A binder for this bacterial RNA polymerase sigma-70 ECF-like HTH domain-containing protein faced a mixed chemical problem. The site was largely helical, with leucines and aromatic rings lying beside arginines, lysines and exposed backbone. Covering nonpolar surface is generally favorable, but taking water away from polar groups is costly unless they find new partners.

Target sequence: MEALLGDRSALDHLFSVTYEELRHLASSVRRSDPNASLSPTTLVNEAWLKLRNSPRLAGVSRLHFKRIAARAMRQVLVEAARRRKAQKRGGGLAIATFDDAVAEPPSGADQLLGLEAALEALARLEPRQALVVESRFFGGFDVAESAELLGVSEATVLRDWRSAKAWLARELRRAS

Starting binder sequence: MTEQEKPDKTFERQLEAARKITGDKGFIKKAEKEYEYIKKNSKNSKEAIYFLFVFHFKLFLLS

The starting binder met the site mainly through its third helix. Each variant was made from, and compared with, the best binder so far, called the parent sequence. All structures and effects described here were computed predictions rather than measurements.

## Variant 1: N44D

N44D left predicted binding essentially unchanged. In a binder loop, asparagine had only grazed target R84, whereas aspartate lay against it and formed a salt bridge. Exposed charge pairs often gain little over hydration, which may explain the result. The mutation was not kept.

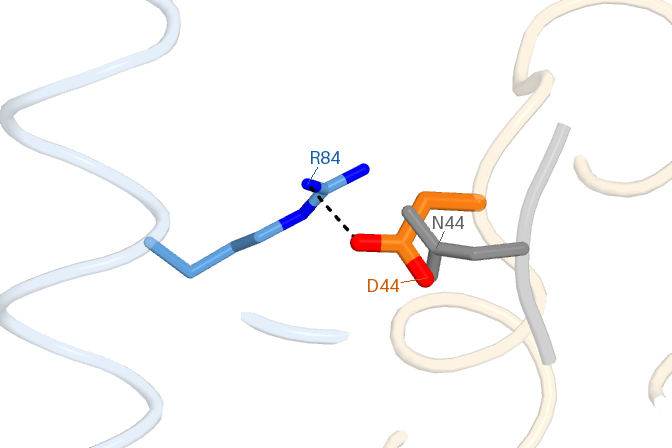
N44D is shown beside target R84, with the old side chain gray, the new one orange and the target blue. Each close-up shows one of several predicted models, with close polar atoms joined by dashes; the text counts only contacts that most of the models share.

## Variant 2: F57W

With F57W, predicted binding was greatly reduced. On binder helix 3, F57 had nestled among target L115, V133, F137, L168 and L172, but the variant could not be placed reliably. The larger indole was probably too bulky for this hydrophobic pocket.

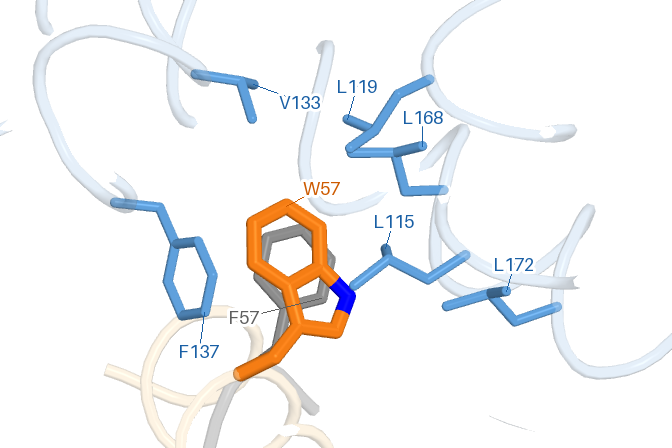
F57W is shown among target L115, V133, F137, L168 and L172.

## Variant 3: I49L

I49L made no appreciable difference to the modelled interaction and was set aside. Neither isomer kept a steady target contact from this helix 3 position, so moving the side chain's branch point apparently mattered little.

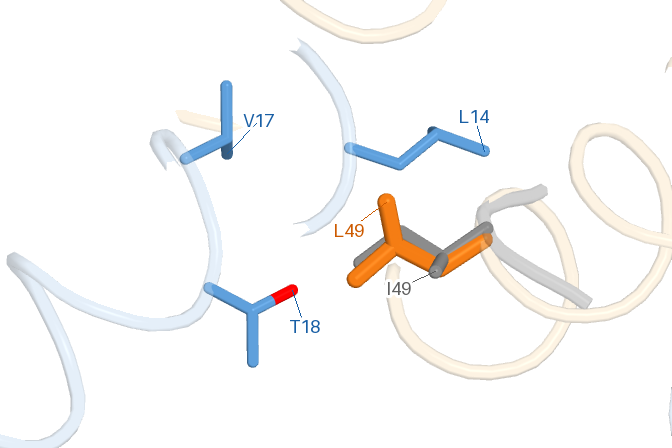
I49L is shown with target L14, V17 and T18.

## Variant 4: K46R+Y50F+F57I

The modelled interaction got much weaker with K46R+Y50F+F57I, and no dependable arrangement emerged. Along binder helix 3, K46 had brushed target R84, while Y50 had covered target A81, R84, G108, A109 and L112. Removing the binder's F57 ring from its pocket was a plausible cause, although the three effects could not be separated.

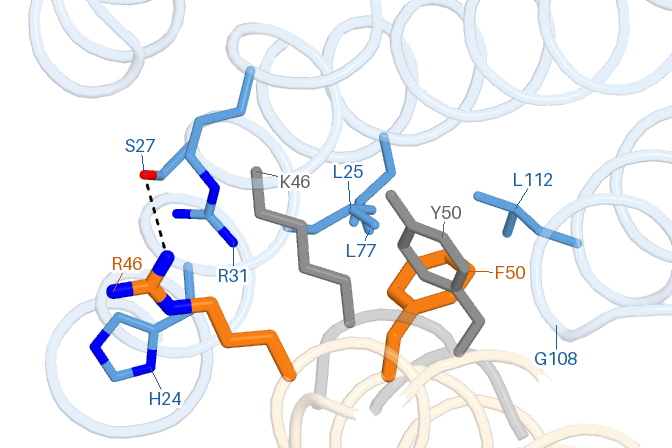
Y50F and K46R are shown with target residues including R31, L77, G108 and L112.

## Variant 5: T10I

Predicted binding was about the same after T10I, so the parent sequence stood. Neither threonine nor isoleucine engaged the target consistently from helix 1, and the added nonpolar surface seemingly found nothing to cover.

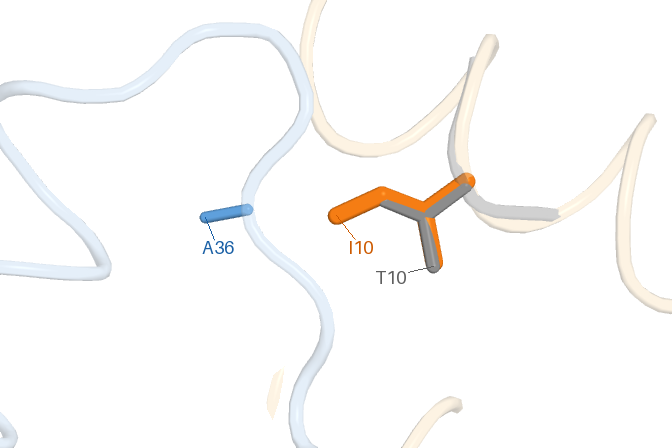
T10I is shown near target A36, with the old binder laid onto the new pose.

## Variant 6: K6H+E34Y+F51Q

K6H+E34Y+F51Q was expected to hurt binding severely. Binder K6 in helix 1 had lacked a regular partner, E34 in helix 2 had skimmed target Q111, and F51 in helix 3 had rested against that same glutamine. The variant had no trustworthy pose. Lost aromatic packing or disturbed helix packing could have contributed, but no mutation was tested alone.

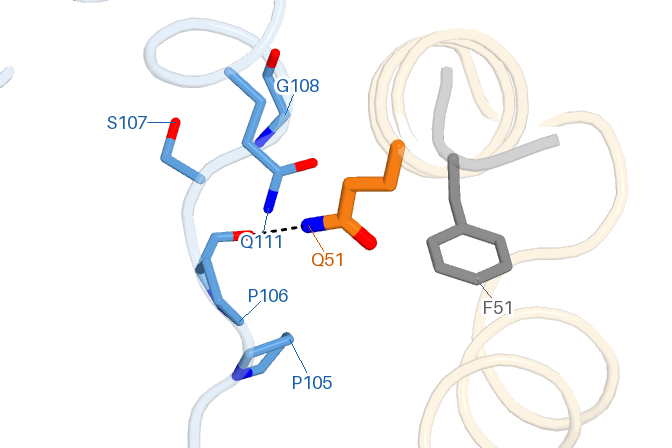
F51Q is shown with target P105, P106, S107, G108 and Q111.

## Variant 7: E34Q+K46T+Y50L

E34Q+K46T+Y50L improved predicted binding, and all three mutations entered the parent sequence. Binder Q34 touched target Q111 as lightly as glutamate had, while T46 settled against target R84, which lysine had only brushed. Binder L50 retained tyrosine's contacts with target A81, G108, A109 and L112 but exchanged R84 for A80. Nearby, binder F53 gained target L38 and left L112, F137 and F138.

A compact leucine may have suited this surface of small residues, and removing lysine may have eased repulsion from the arginine. The gain could be credited only to the combination.

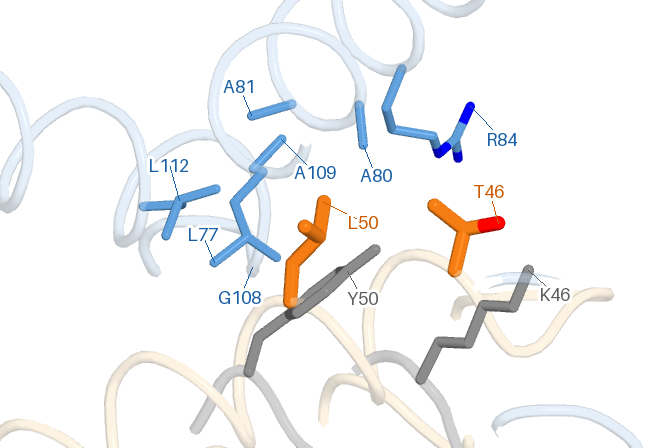
Y50L and K46T are shown with target residues including A80, A81, R84 and L112.

## Variant 8: E47D+L50K+L52A

Predicted binding fell sharply with E47D+L50K+L52A, all in helix 3. Binder E47 had made a salt bridge to target R84 and hydrogen bonds to the backbone of target G108 and A109, while binder L52 had scarcely reached target L38. No reliable complex remained. Aspartate may have been too short for that polar network, and lysine may have brought an unpaired charge into the nonpolar patch under binder L50.

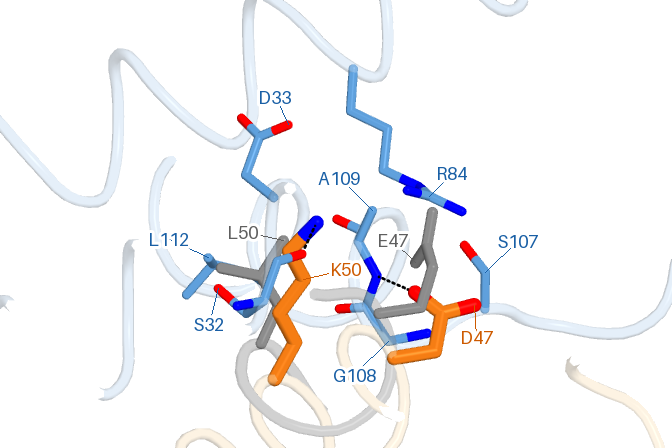
L50K and E47D are shown with target residues including R84, G108, A109 and L112.

## Variant 9: E3K+Y37R+F57R

E3K+Y37R+F57R made the modelled interaction far weaker and left the binder's placement uncertain. Binder E3 in helix 1 had formed a salt bridge with target R31, and Y37 in helix 2 had leaned on target P105. Reversing the first charge could have hurt, as could putting arginine into the hydrophobic pocket that held binder F57, but their shares were unknown.

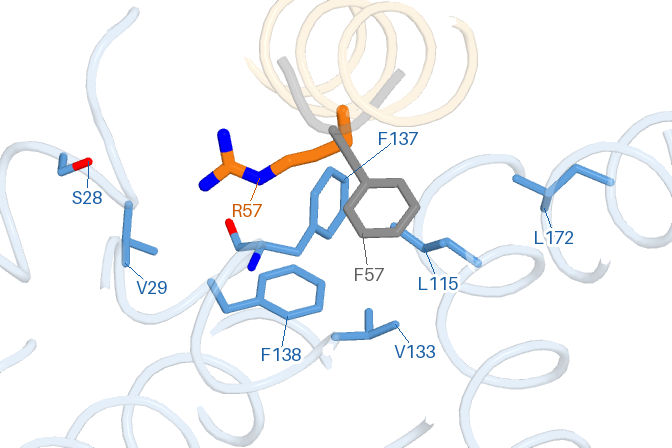
F57R is shown with target residues including L115, V133, F137 and L172.

## Variant 10: K30F+I49K+F57W

K30F+I49K+F57W greatly reduced predicted binding. In the parent sequence, K30 in helix 2 had grazed target S176, and I49 had come to lie against target R30 and L38. The variant gave no credible pose. Because F57W alone had done the same earlier, it was probably sufficient here, leaving the other two mutations hard to judge.

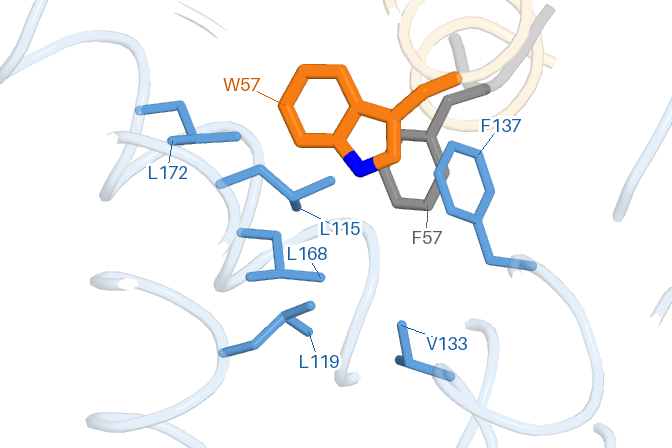
F57W is shown with target L115, L119, V133, F137, L168 and L172.

## Variant 11: L50F

After L50F, predicted binding was effectively unchanged, and leucine stayed. Phenylalanine covered the same target patch and also reached target R84, while binder I49 lost target R30. Position 50 thus appeared to accept either an aliphatic or an aromatic nonpolar group, making Y50F a less likely cause of the loss in variant 4.

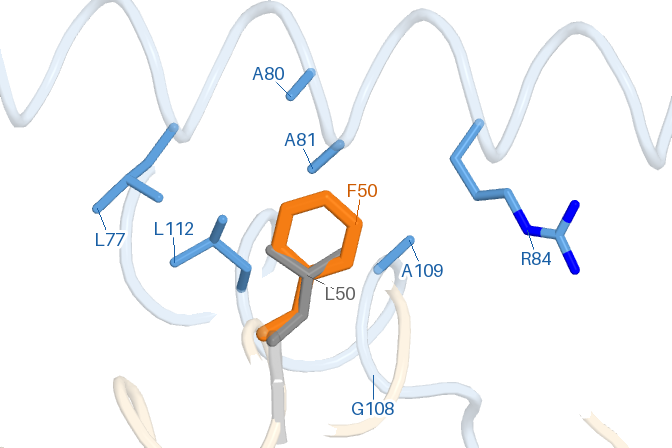
L50F is shown with target residues including A80, A81, R84 and L112.

## Variant 12: T10W+E47H+S63Q

T10W+E47H+S63Q was expected to hurt binding. Binder position 10 touched target L38 both before and after, and terminal position 63 kept its backbone hydrogen bond to target K165. Binder H47 lay against target R84 and A109 and still bonded to the A109 backbone, but lacked glutamate's salt bridge to R84 and hydrogen bond to G108. That thinner polar network was the likeliest explanation, though it was not isolated.

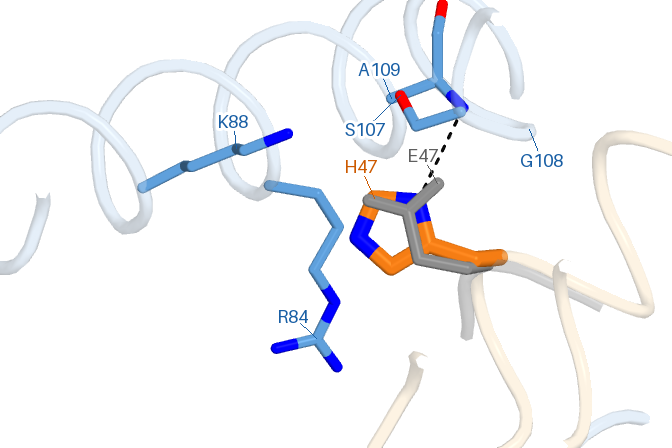
E47H is shown with target R84, K88, S107, G108 and A109.

## Variant 13: A17I

The modelled interaction got stronger with A17I, which was carried forward. Neither residue at this helix 1 position held a steady target contact. The pose shifted, however: binder F53 traded target L38 for T18, binder K6 left target P34, and binder I49 left target R30. Isoleucine may have altered packing within the binder, but direct contacts did not explain the gain.

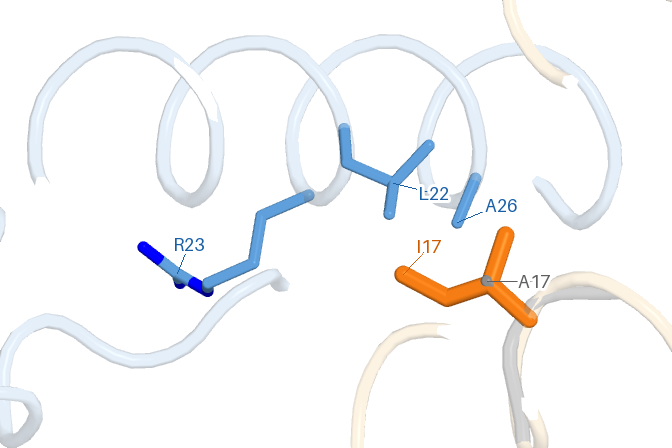
A17I is shown with target L22, R23 and A26, with the old binder laid onto the new pose.

## Variant 14: F60N

F60N reduced predicted binding. Near the end of helix 3, phenylalanine had fitted against target R136, F137 and W161, whereas asparagine reached only F137. As the binder moved, its F53 exchanged target T18 for L112 and F138, and its L61 gained target A169. These contacts apparently could not replace a broad ring lying among aromatic neighbors.

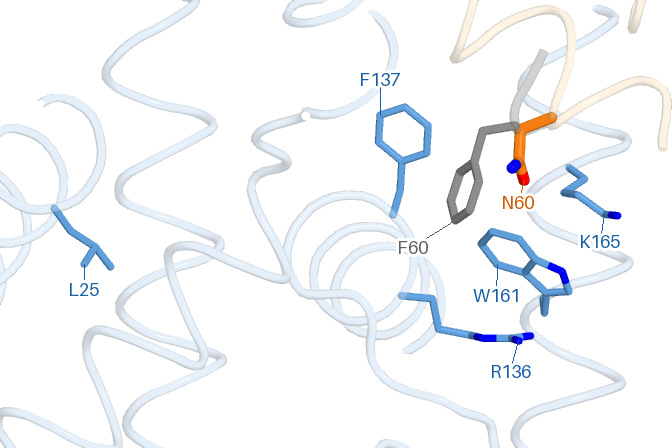
F60N is shown with target residues including R136, F137 and W161.

## Variant 15: K20L

With K20L, the modelled interaction got weaker. Neither side chain had a lasting target partner from helix 1, yet the pose changed and binder F53 lost target T18. The effect was presumably indirect, and the contacts left its cause unclear.

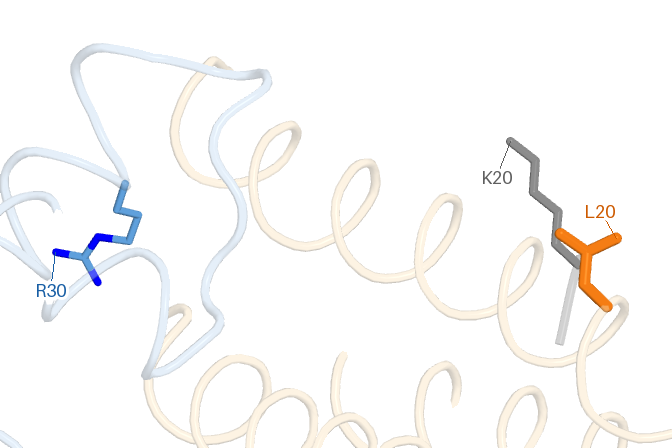
K20L is shown with target R30.

## Variant 16: V54H

Predicted binding was reduced by V54H. From the middle of helix 3, valine had contacted target Q111 and L112. Histidine stayed against Q111 and added a hydrogen bond to it, but both this position and binder L50 lost target L112. The new polar bond seemingly did not repay the lost hydrophobic packing.

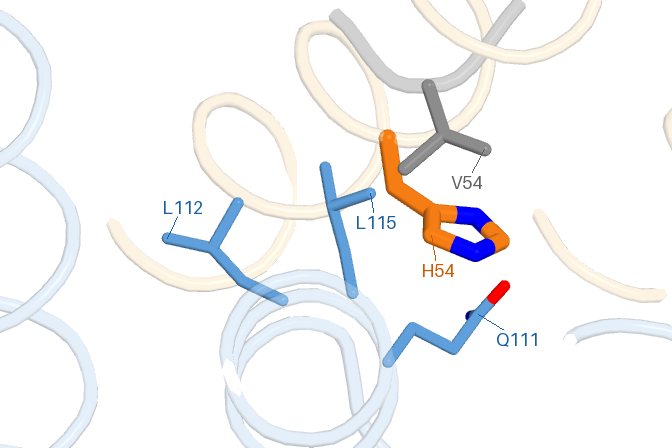
V54H is shown with target Q111, L112 and L115.

## Variant 17: L52V

L52V was expected to hurt binding. Neither residue consistently met the target from this helix 3 position. In a shifted pose, binder Y37 gained contact with target E104, binder K58 hydrogen-bonded to target Q111, and binder S63 made a backbone hydrogen bond to target K165, while binder F53 lost target T18. The smaller, beta-branched valine may have supported the helix less well, since the contacts alone gave no clear reason.

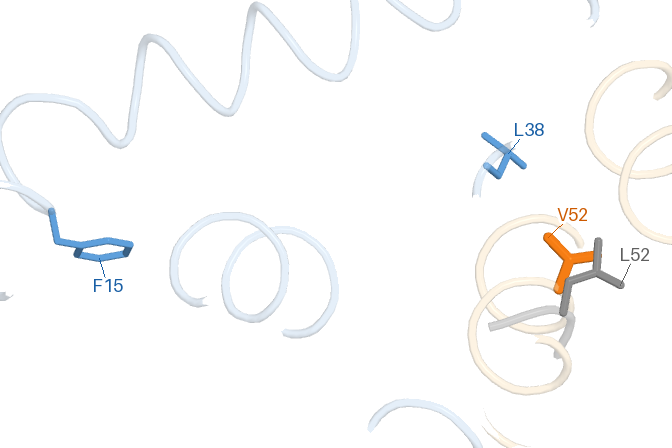
L52V is shown with target F15 and L38.

## Variant 18: F53I

F53I left the modelled interaction about as strong as before and was not adopted. On helix 3, phenylalanine had spanned target F15, T18 and L77, while isoleucine retained only L77. The binder also shifted, and its L50 lost target A80 and L112. The ring therefore seemed dispensable, and losing target T18 was unlikely by itself to explain the earlier declines.

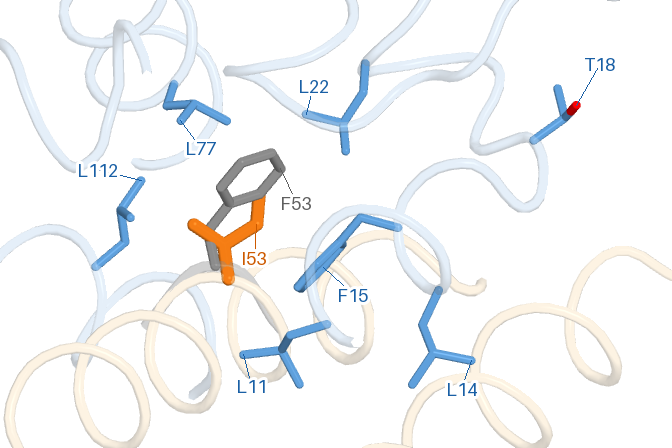
F53I is shown with target residues including F15, T18, L77 and L112.

## Variant 19: K33R+N44D+S45V

K33R+N44D+S45V weakened the modelled interaction. Binder positions 33 in helix 2 and 45 in helix 3 had no stable target contacts before or after. Binder D44 made a salt bridge to target R84 that asparagine had lacked. With the pose displaced, binder T46 also met that arginine, while binder L50 lost target A80 and L112. N44D had been neutral in an earlier background, hinting at an indirect effect of its companions without establishing one.

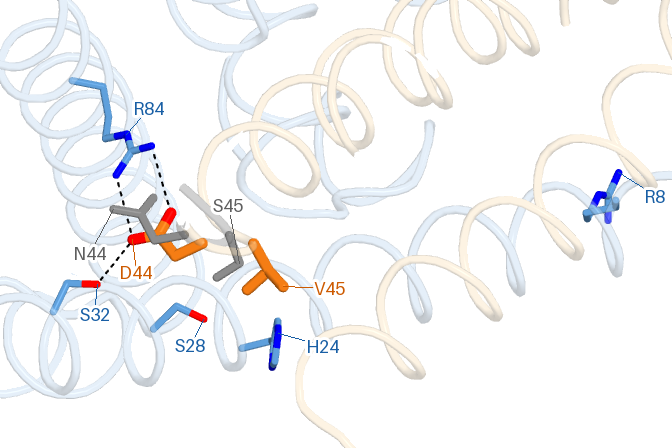
N44D and S45V are shown with target R8, H24, S28, S32 and R84.

## The resulting design

The best design was variant 13, which carried A17I+E34Q+K46T+Y50L. Its predicted binding was greatly improved over the start, and its interface was modelled with confidence.

Final binder sequence: MTEQEKPDKTFERQLEIARKITGDKGFIKKAEKQYEYIKKNSKNSTEAILFLFVFHFKLFLLS

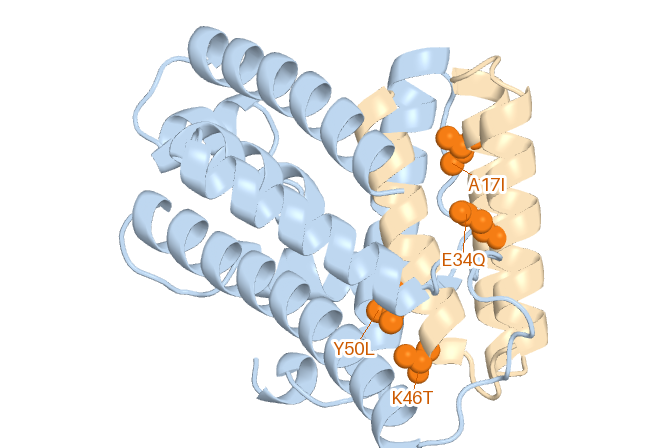
The final complex is shown with the target pale blue, the binder pale orange and the side chains that differ from the start as orange spheres.

The predictions favored a nonpolar face on binder helix 3, with a polar anchor at one end. That anchor was E47, whose length and charge suited target R84 and the backbone of target G108 and A109. Binder position 50 accepted leucine or phenylalanine, position 53 accepted phenylalanine or isoleucine against target L77, and position 54 did better with valine than histidine. Phenylalanine was preferred at binder position 57, in the pocket lined by target L115, V133, F137, L168 and L172, and at position 60, beside target R136, F137 and W161. Binder Y37, F51, H56 and L61 completed the interface, although none was varied alone.

Away from the contact surface, the predictions favored binder I17, K20 and L52. They gave no reward for an extra salt bridge from binder position 44. They argued against enlarging F57 or making position 60 small and polar and, less certainly because those mutations came in groups, against replacing E47 or placing a charge at binder position 50 or 57.